How does a small protein grip a surface made largely of loops and short stretches of helix, where charged side chains, hydroxyls and exposed backbone already have water for a partner? That is the problem posed by this site on molybdopterin adenylyltransferase, and our candidate is a minibinder of 69 residues. Every structure and effect discussed here is predicted, and none is measured.

The target: MSTGAADAGGLPATVVVASNRAAAGVYDDTTGPLIVTALEELGFTVGDPVVVPDGDPVRDAIAAAVAAGARLVLTTGGTGLTPTDRTPEATRALLEREVPGIAEAIRAHGLAKGVPTALLSRGLAGVVGACLVVNLPGSRGGVKDGLEVLRPVLVHAVEQVVGSDH

The starting binder: SNLDRKLTLEEIKEVAYFYLDEHRFSEKRSKKIVKEFGKFIEENGIVASKEKTEDYLDEFLEKRGLPFA

A model of the two together, with the target as the first chain:
Amino acid sequence: MSTGAADAGGLPATVVVASNRAAAGVYDDTTGPLIVTALEELGFTVGDPVVVPDGDPVRDAIAAAVAAGARLVLTTGGTGLTPTDRTPEATRALLEREVPGIAEAIRAHGLAKGVPTALLSRGLAGVVGACLVVNLPGSRGGVKDGLEVLRPVLVHAVEQVVGSDH
Amino acid sequence: SNLDRKLTLEEIKEVAYFYLDEHRFSEKRSKKIVKEFGKFIEENGIVASKEKTEDYLDEFLEKRGLPFA
């Protein structure tokens, strides 16, 4: 039986979508809305996804969300091996503390489900001020797999960042 | 939202093409995958929205061991 009935109590979360094509309006992103729905089911208050080009705009979007009071930022996209895949570097520039077990578990989960390309995701997770930041892959399948890993622990992790156990 | 609208086969193939392009499949590989995927959809009588099409495509690729770039 799942204990996954955790409730974020309306804590603010932001979804950042890293995609040159989506930011340019030539691709309609479906991963952002998918993540928003999952976070709302956990009790977070979530705005519309913030869609930005790959690279430094991702760093700026994460930083802006944190400055606006986000307690959680989930990113999707930009975690692979192409030259424009720079979300991990953008994220690392902000991280004060890493939570490597989250990123490792997401990759391991994909492998266990028979998705060998999960090895190629360079996503990170860590803390920026009062905010937990986690990189998710850019495919819908990758996002769903990442959310399966996060669901049982995400609310607790967000609360722990500020030293509260509510 | 029109995300729930059921798509024609041609619309399914178009959604698949743009999804593969977003995930950096080459044009050559995308054309081949879209053709095979479209045949799979048609032969199985699958009815899908945009989101469902992308879900089916992810599953189709996973079963074939094809990488996302």

Each mutant is made from, and compared with, the best design so far, which we call the template. At first, that is the starting binder.

## Glutamine at 51

Is binding gained or reduced with E51→Q? It is predicted to be greatly reduced. E51, in the binder's third helix, rests against the target's T30 and R140. Glutamine has nearly the same shape without the charge, yet the mutant has no reliable bound arrangement. Lost attraction to R140 may contribute, but one substitution cannot establish that this position needs an acid.

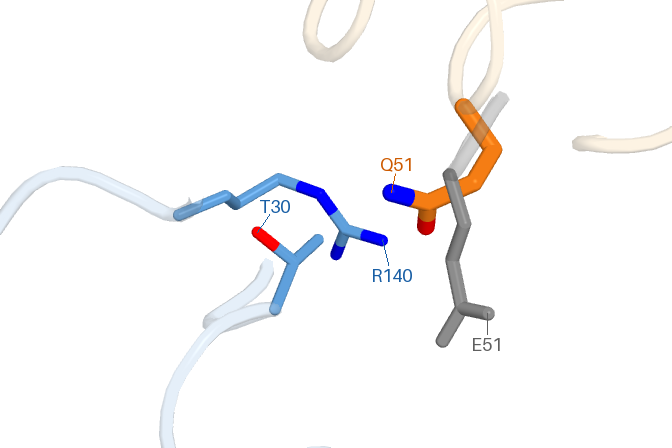
E51→Q near target T30 and R140, with the old side chain in gray, the new one in orange and target residues in blue. In every panel, a dashed line is a polar contact in that particular model; the discussion ignores those that don't recur across predictions.

## Serine at 69

Would A69→S make the binder better? Probably not; it looks far worse in the prediction. A69, the binder's last residue, only grazes the target's T82 and D85, and with serine there the whole complex becomes uncertain. Such faint contacts do not explain so large a loss.

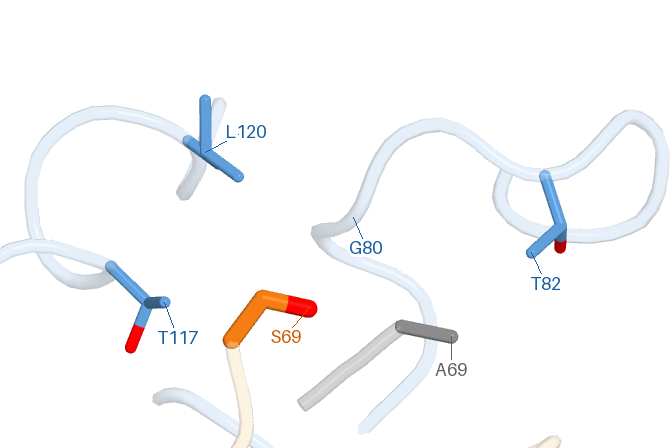
A69→S, with the mutant laid onto the template's pose, beside target G80, T82, T117 and L120.

## Isoleucine at 69

What does A69→I do to affinity for the target? Predicted affinity increases. Where alanine hardly reached the surface, isoleucine nestles against the target's T117, A118, S121 and P137, and its backbone hydrogen-bonds with that of G138 and S139. Binder P67 also meets target P116, although binder D58 loses a hydrogen bond to the backbone of target R140.

The larger nonpolar side chain probably anchors the tail, holding its backbone where it can pair with the target's. This mutant becomes the template.

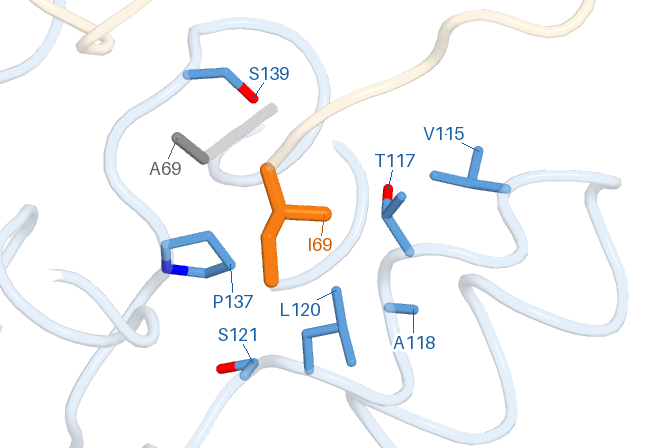
A69→I, with the old binder laid onto the new pose, among target V115, T117, A118, L120, S121, P137 and S139.

## Proline at 50

Is K50→P bad news for binding? Yes, the prediction is very bad news. K50, in the third helix, donates a hydrogen bond to the backbone of target D28 and lies against T30. Proline keeps no lasting contact with the target. It has neither lysine's reach nor its amino group, which likely accounts for the loss, and it may also strain the local backbone. The template keeps K50.

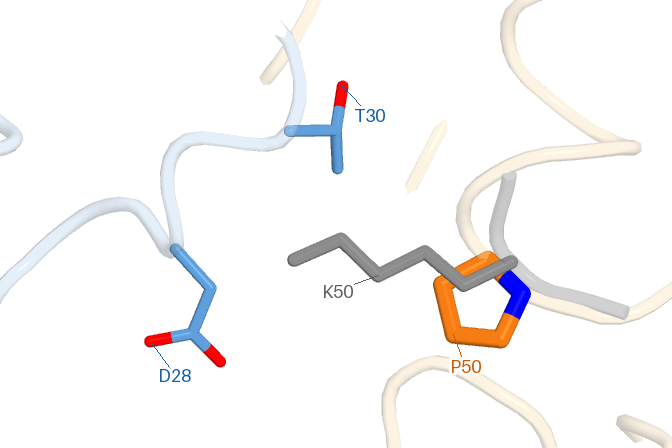
K50→P beside target D28 and T30.

## Tyrosine at 22

Does E22→Y disrupt the binder's association with the target? Yes, the modelled association is severely disrupted. From the first helix, E22 hydrogen-bonds to the target's S19 and leans on Y27. With tyrosine, no convincing complex emerges. Tyrosine can form hydrogen bonds too, but its hydroxyl sits at the end of a bulky, rigid ring that may not fit where the carboxylate does.

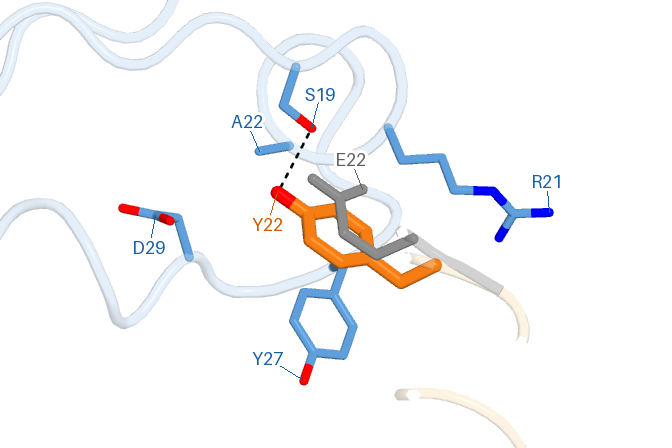
E22→Y among target S19, R21, A22, Y27 and D29.

## Serine at 58

Does D58→S compromise binding? Yes, predicted binding is badly compromised. In the template, D58 of the third helix hydrogen-bonds to the backbone of target G141, and the serine mutant cannot be placed on the target with confidence. G141 lies near the start of a helix, where free backbone NH groups welcome a negative charge. A shorter, neutral serine is presumably a poor substitute.

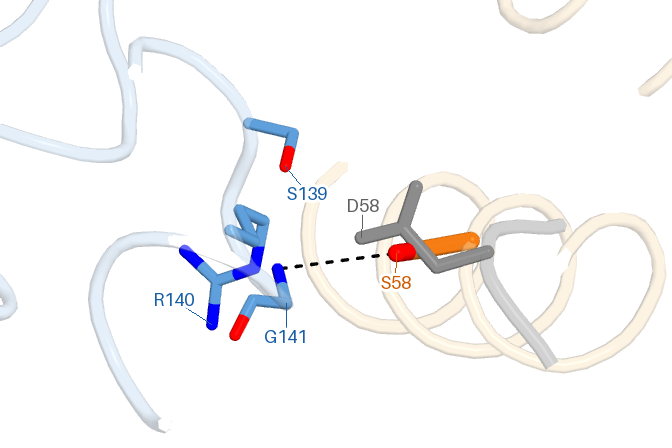
D58→S beside target S139, R140 and G141.

## Aspartate at 22

Do we gain or lose binding with E22→D? Neither; predicted binding is about the same. Aspartate preserves the hydrogen bond to target S19 and the contact with Y27, and it also touches R21. Next door, binder H23 picks up a hydrogen bond to the backbone of target G138. The carboxylate seems to matter more than the length of its stalk. With no clear gain, the template keeps E22.

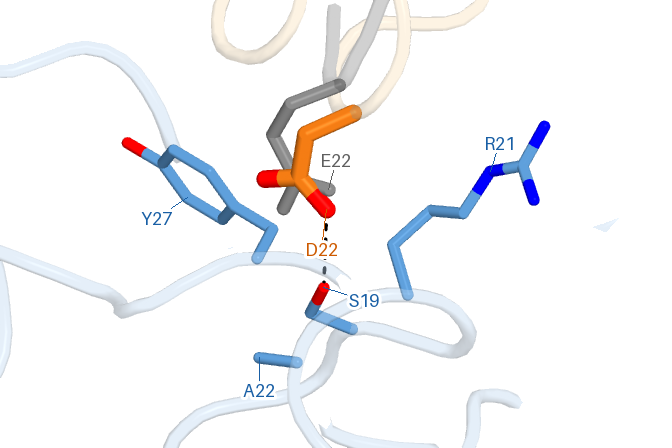
E22→D among target S19, R21, A22 and Y27.

## Glutamate at 55

Would D55→E improve the binder? Probably not; the computed result is much worse. D55, on the third helix, forms salt bridges with both R140 and K144 of the target. Glutamate offers the same charge one methylene farther out, yet leaves the binding mode in doubt. Engaging two partners at once may demand a geometry that the longer acid cannot supply.

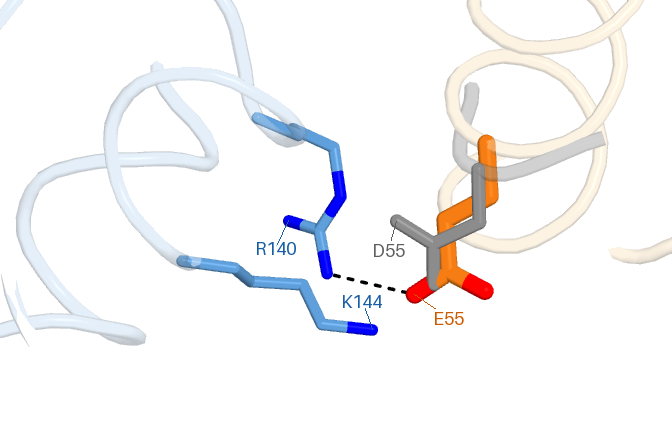
D55→E with target R140 and K144.

## Asparagine at 54

How does affinity respond to E54→N? It is expected to fall sharply. The binder's E54 reaches from the third helix to hydrogen-bond with target Y27 and T30 while lying against R140. The mutant finds no dependable placement. Asparagine is both shorter and neutral, so this mutation alone cannot tell us whether reach or charge matters more.

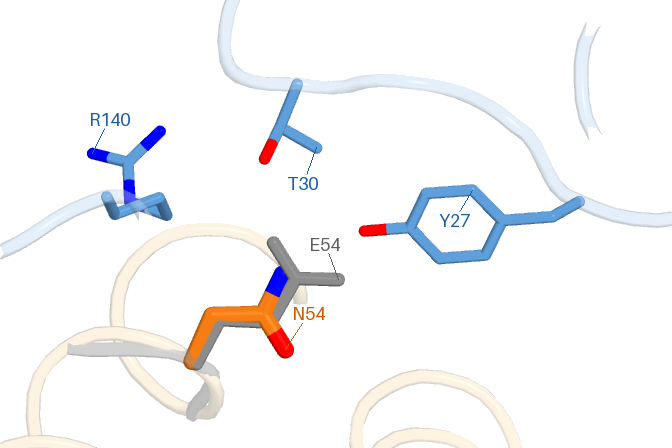
E54→N, with the mutant laid onto the template's pose, near target Y27, T30 and R140.

## Aspartate at 54

And is E54→D bad news for the binder? Yes, predicted binding is weaker. Aspartate holds on to target T30 and R140 but loses the hydrogen bond to Y27. Elsewhere, binder R24 loses a salt bridge to target D85, and the binder's P67 and I69 part from the target's P116 and P137, respectively.

The loss is milder than with asparagine, which suggests that charge helps preserve the interface, while glutamate's length lets it serve both hydroxyls. E54 stays.

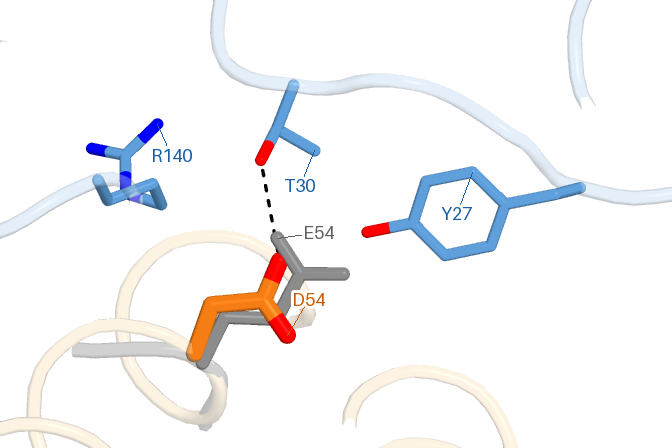
E54→D near target Y27, T30 and R140.

## Glycine at 24

Does R24→G disturb the association? Yes, the computed association weakens. R24, in the loop after the binder's first helix, makes salt bridges with the target's D54 and D85 and hydrogen bonds with its T82 and T84. Glycine sustains none of these. Removing arginine also removes a positive charge close to target R21, but that relief apparently does not repay the lost contacts.

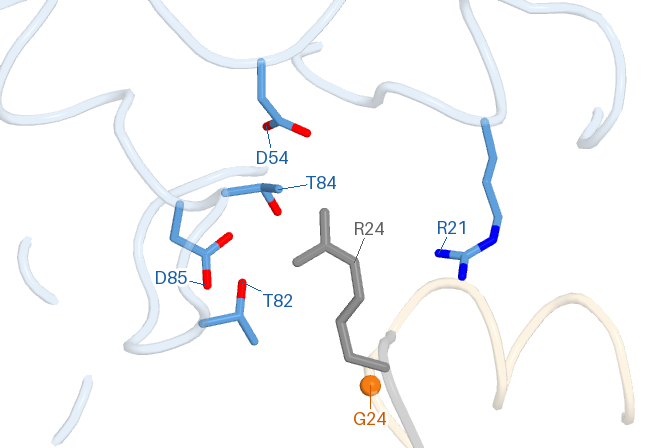
R24→G among target R21, D54, T82, T84 and D85.

## Methionine at 22

Is binding compromised by E22→M? Yes, heavily, according to the prediction. Methionine is flexible and roughly as long as glutamate, but it is a poor replacement in the hydrogen bond to target S19, and the mutant yields no trustworthy complex. Since aspartate is tolerated and tyrosine and methionine are not, this position appears to want a carboxylate more than extra surface against target Y27.

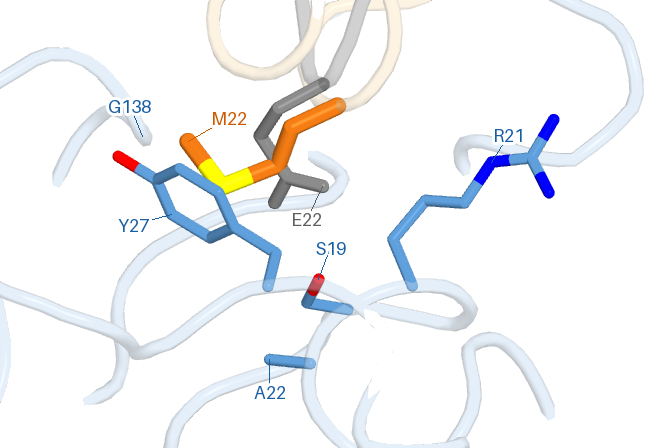
E22→M among target S19, R21, A22, Y27 and G138.

## Lysine at 62

Is binding gained or reduced when E62→K reverses a charge? Gained, in the prediction. E62, on the third helix, merely brushes target V115. Lysine lies along G114 and V115 and hydrogen-bonds to the backbone of K113. The likely advantage is that its methylenes can cover this target loop while its amino group donates to a carbonyl, something a carboxylate cannot do. The template now carries A69→I + E62→K.

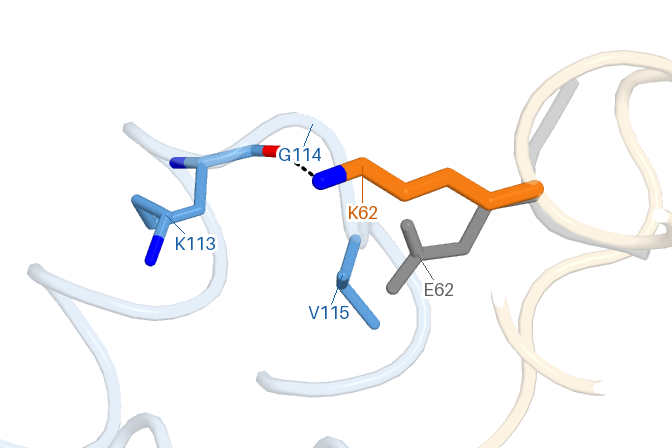
E62→K beside target K113, G114 and V115.

## Leucine at 24

Would R24→L make a better binder? Probably not; it is modelled as worse. Leucine touches target T82, but gives up arginine's hydrogen bonds to T82 and T84 and its salt bridge with target D54. A new contact between binder K50 and target D28 does not make up the difference. Taken with glycine, this suggests that arginine's polar tip contributes something that bulk alone cannot.

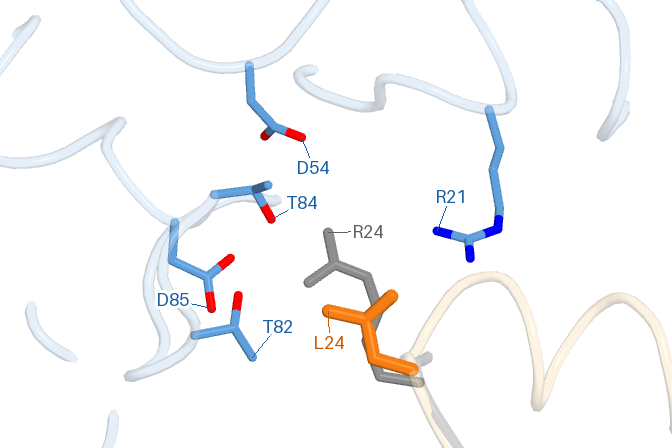
R24→L among target R21, D54, T82, T84 and D85.

## Tryptophan at 51

What effect does E51→W have on affinity? Computed affinity drops steeply. Tryptophan stays against target R140 but trades T30 for P33 and L34. Binder L3 also gains a contact with target P33, while binder K62 loses its contact with target V115. The large ring may shift how the helix sits, though the contacts do not fully explain the size of the drop. Touching more residues need not mean fitting better.

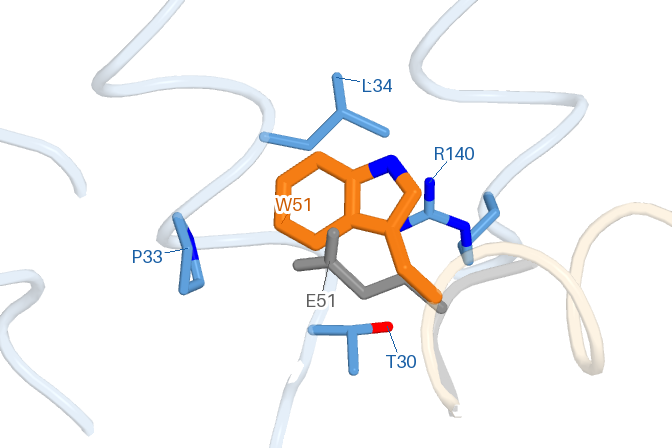
E51→W among target T30, P33, L34 and R140.

## Alanine at 58

Does D58→A spell bad news for binding? Yes, a large loss is predicted. A methyl group cannot accept the hydrogen bond that aspartate takes from the backbone of target G141, and the binder's placement again becomes uncertain. Alanine generally suits a helix, so its failure alongside serine points toward the missing carboxylate as the cause.

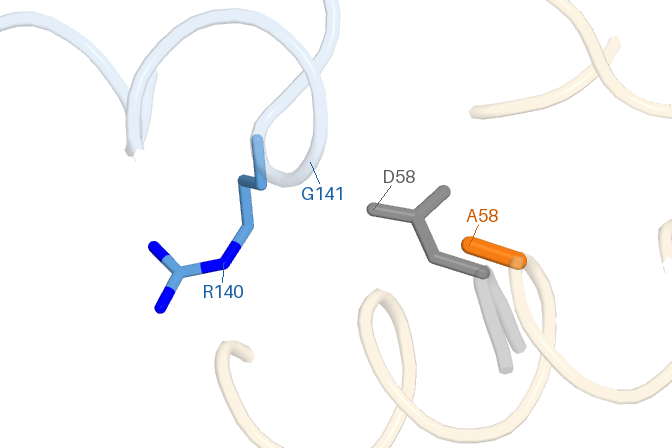
D58→A beside target R140 and G141.

## Tryptophan at 19

Is association disrupted by Y19→W? Yes, and the predicted disruption is severe. Y19, on the binder's first helix, hydrogen-bonds to the backbone of target R140. The tryptophan mutant has no well-defined bound position. It remains aromatic, but the ring is wider and lacks the hydroxyl, so it probably cannot reproduce that bond in the same space.

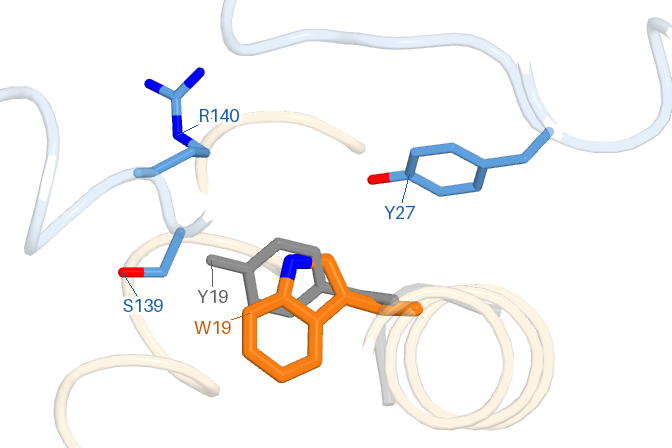
Y19→W near target Y27, S139 and R140.

## Proline at 51

Does E51→P compromise binding? It doesn't; it is predicted to strengthen it. Proline keeps the contact with target T30, and where glutamate rested against target R140, the binder's backbone now hydrogen-bonds to that residue. Binder L3 gains a contact with target P33, and binder K50 with target D28.

Proline is often comfortable in the first turn of a helix, and its compact ring may fix this part of the third helix in a useful shape. Neither glutamine nor tryptophan would offer that in exchange for the lost charge. This mutant becomes the template.

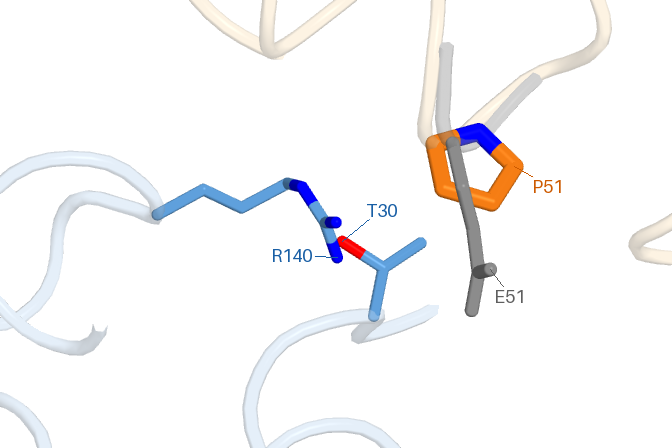
E51→P beside target T30 and R140.

## What this target wants

The best design carries E51→P + E62→K + A69→I. Its interface is modelled with confidence, and it is predicted to bind far better than the starting binder.

Its sequence: SNLDRKLTLEEIKEVAYFYLDEHRFSEKRSKKIVKEFGKFIEENGIVASKPKTEDYLDEFLKKRGLPFI

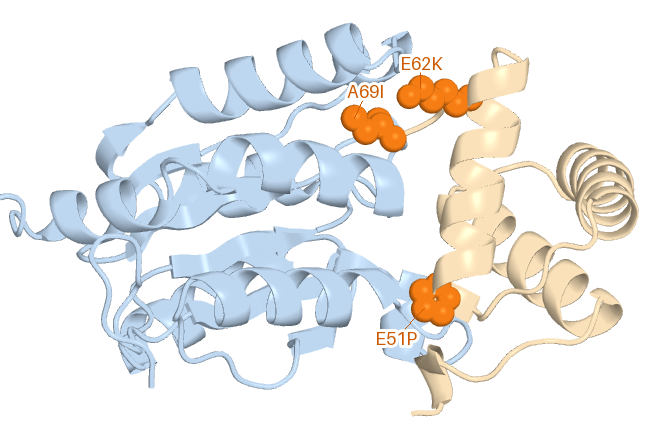
The whole final complex, with the target in pale blue, the binder in pale orange and the side chains changed by E51→P + E62→K + A69→I as orange spheres.

So what should a binder bring to this site? The predictions favor precisely placed acids: glutamate at binder position 54 for target Y27 and T30, aspartate at 55 for target R140 and K144, aspartate at 58 for the backbone of target G141, and either acid at 22 for target S19. Around these, they favor side chains with polar tips: tyrosine at 19 for the backbone of target R140, arginine at 24 for target T82 and T84, and lysines at 50 and 62 for the backbone of target D28 and K113. Proline at 51 against target T30, and isoleucine at 69 against target T117, A118 and P137, complete the fit.

The predictions argue against neutral replacements at binder positions 22, 54 and 58, changing the acid's length at 54 or 55, and stripping the polar group from 24. They also disfavor tryptophan at 19, glutamine or tryptophan at 51, serine at 69, and proline at 50, just one residue from where proline is favored.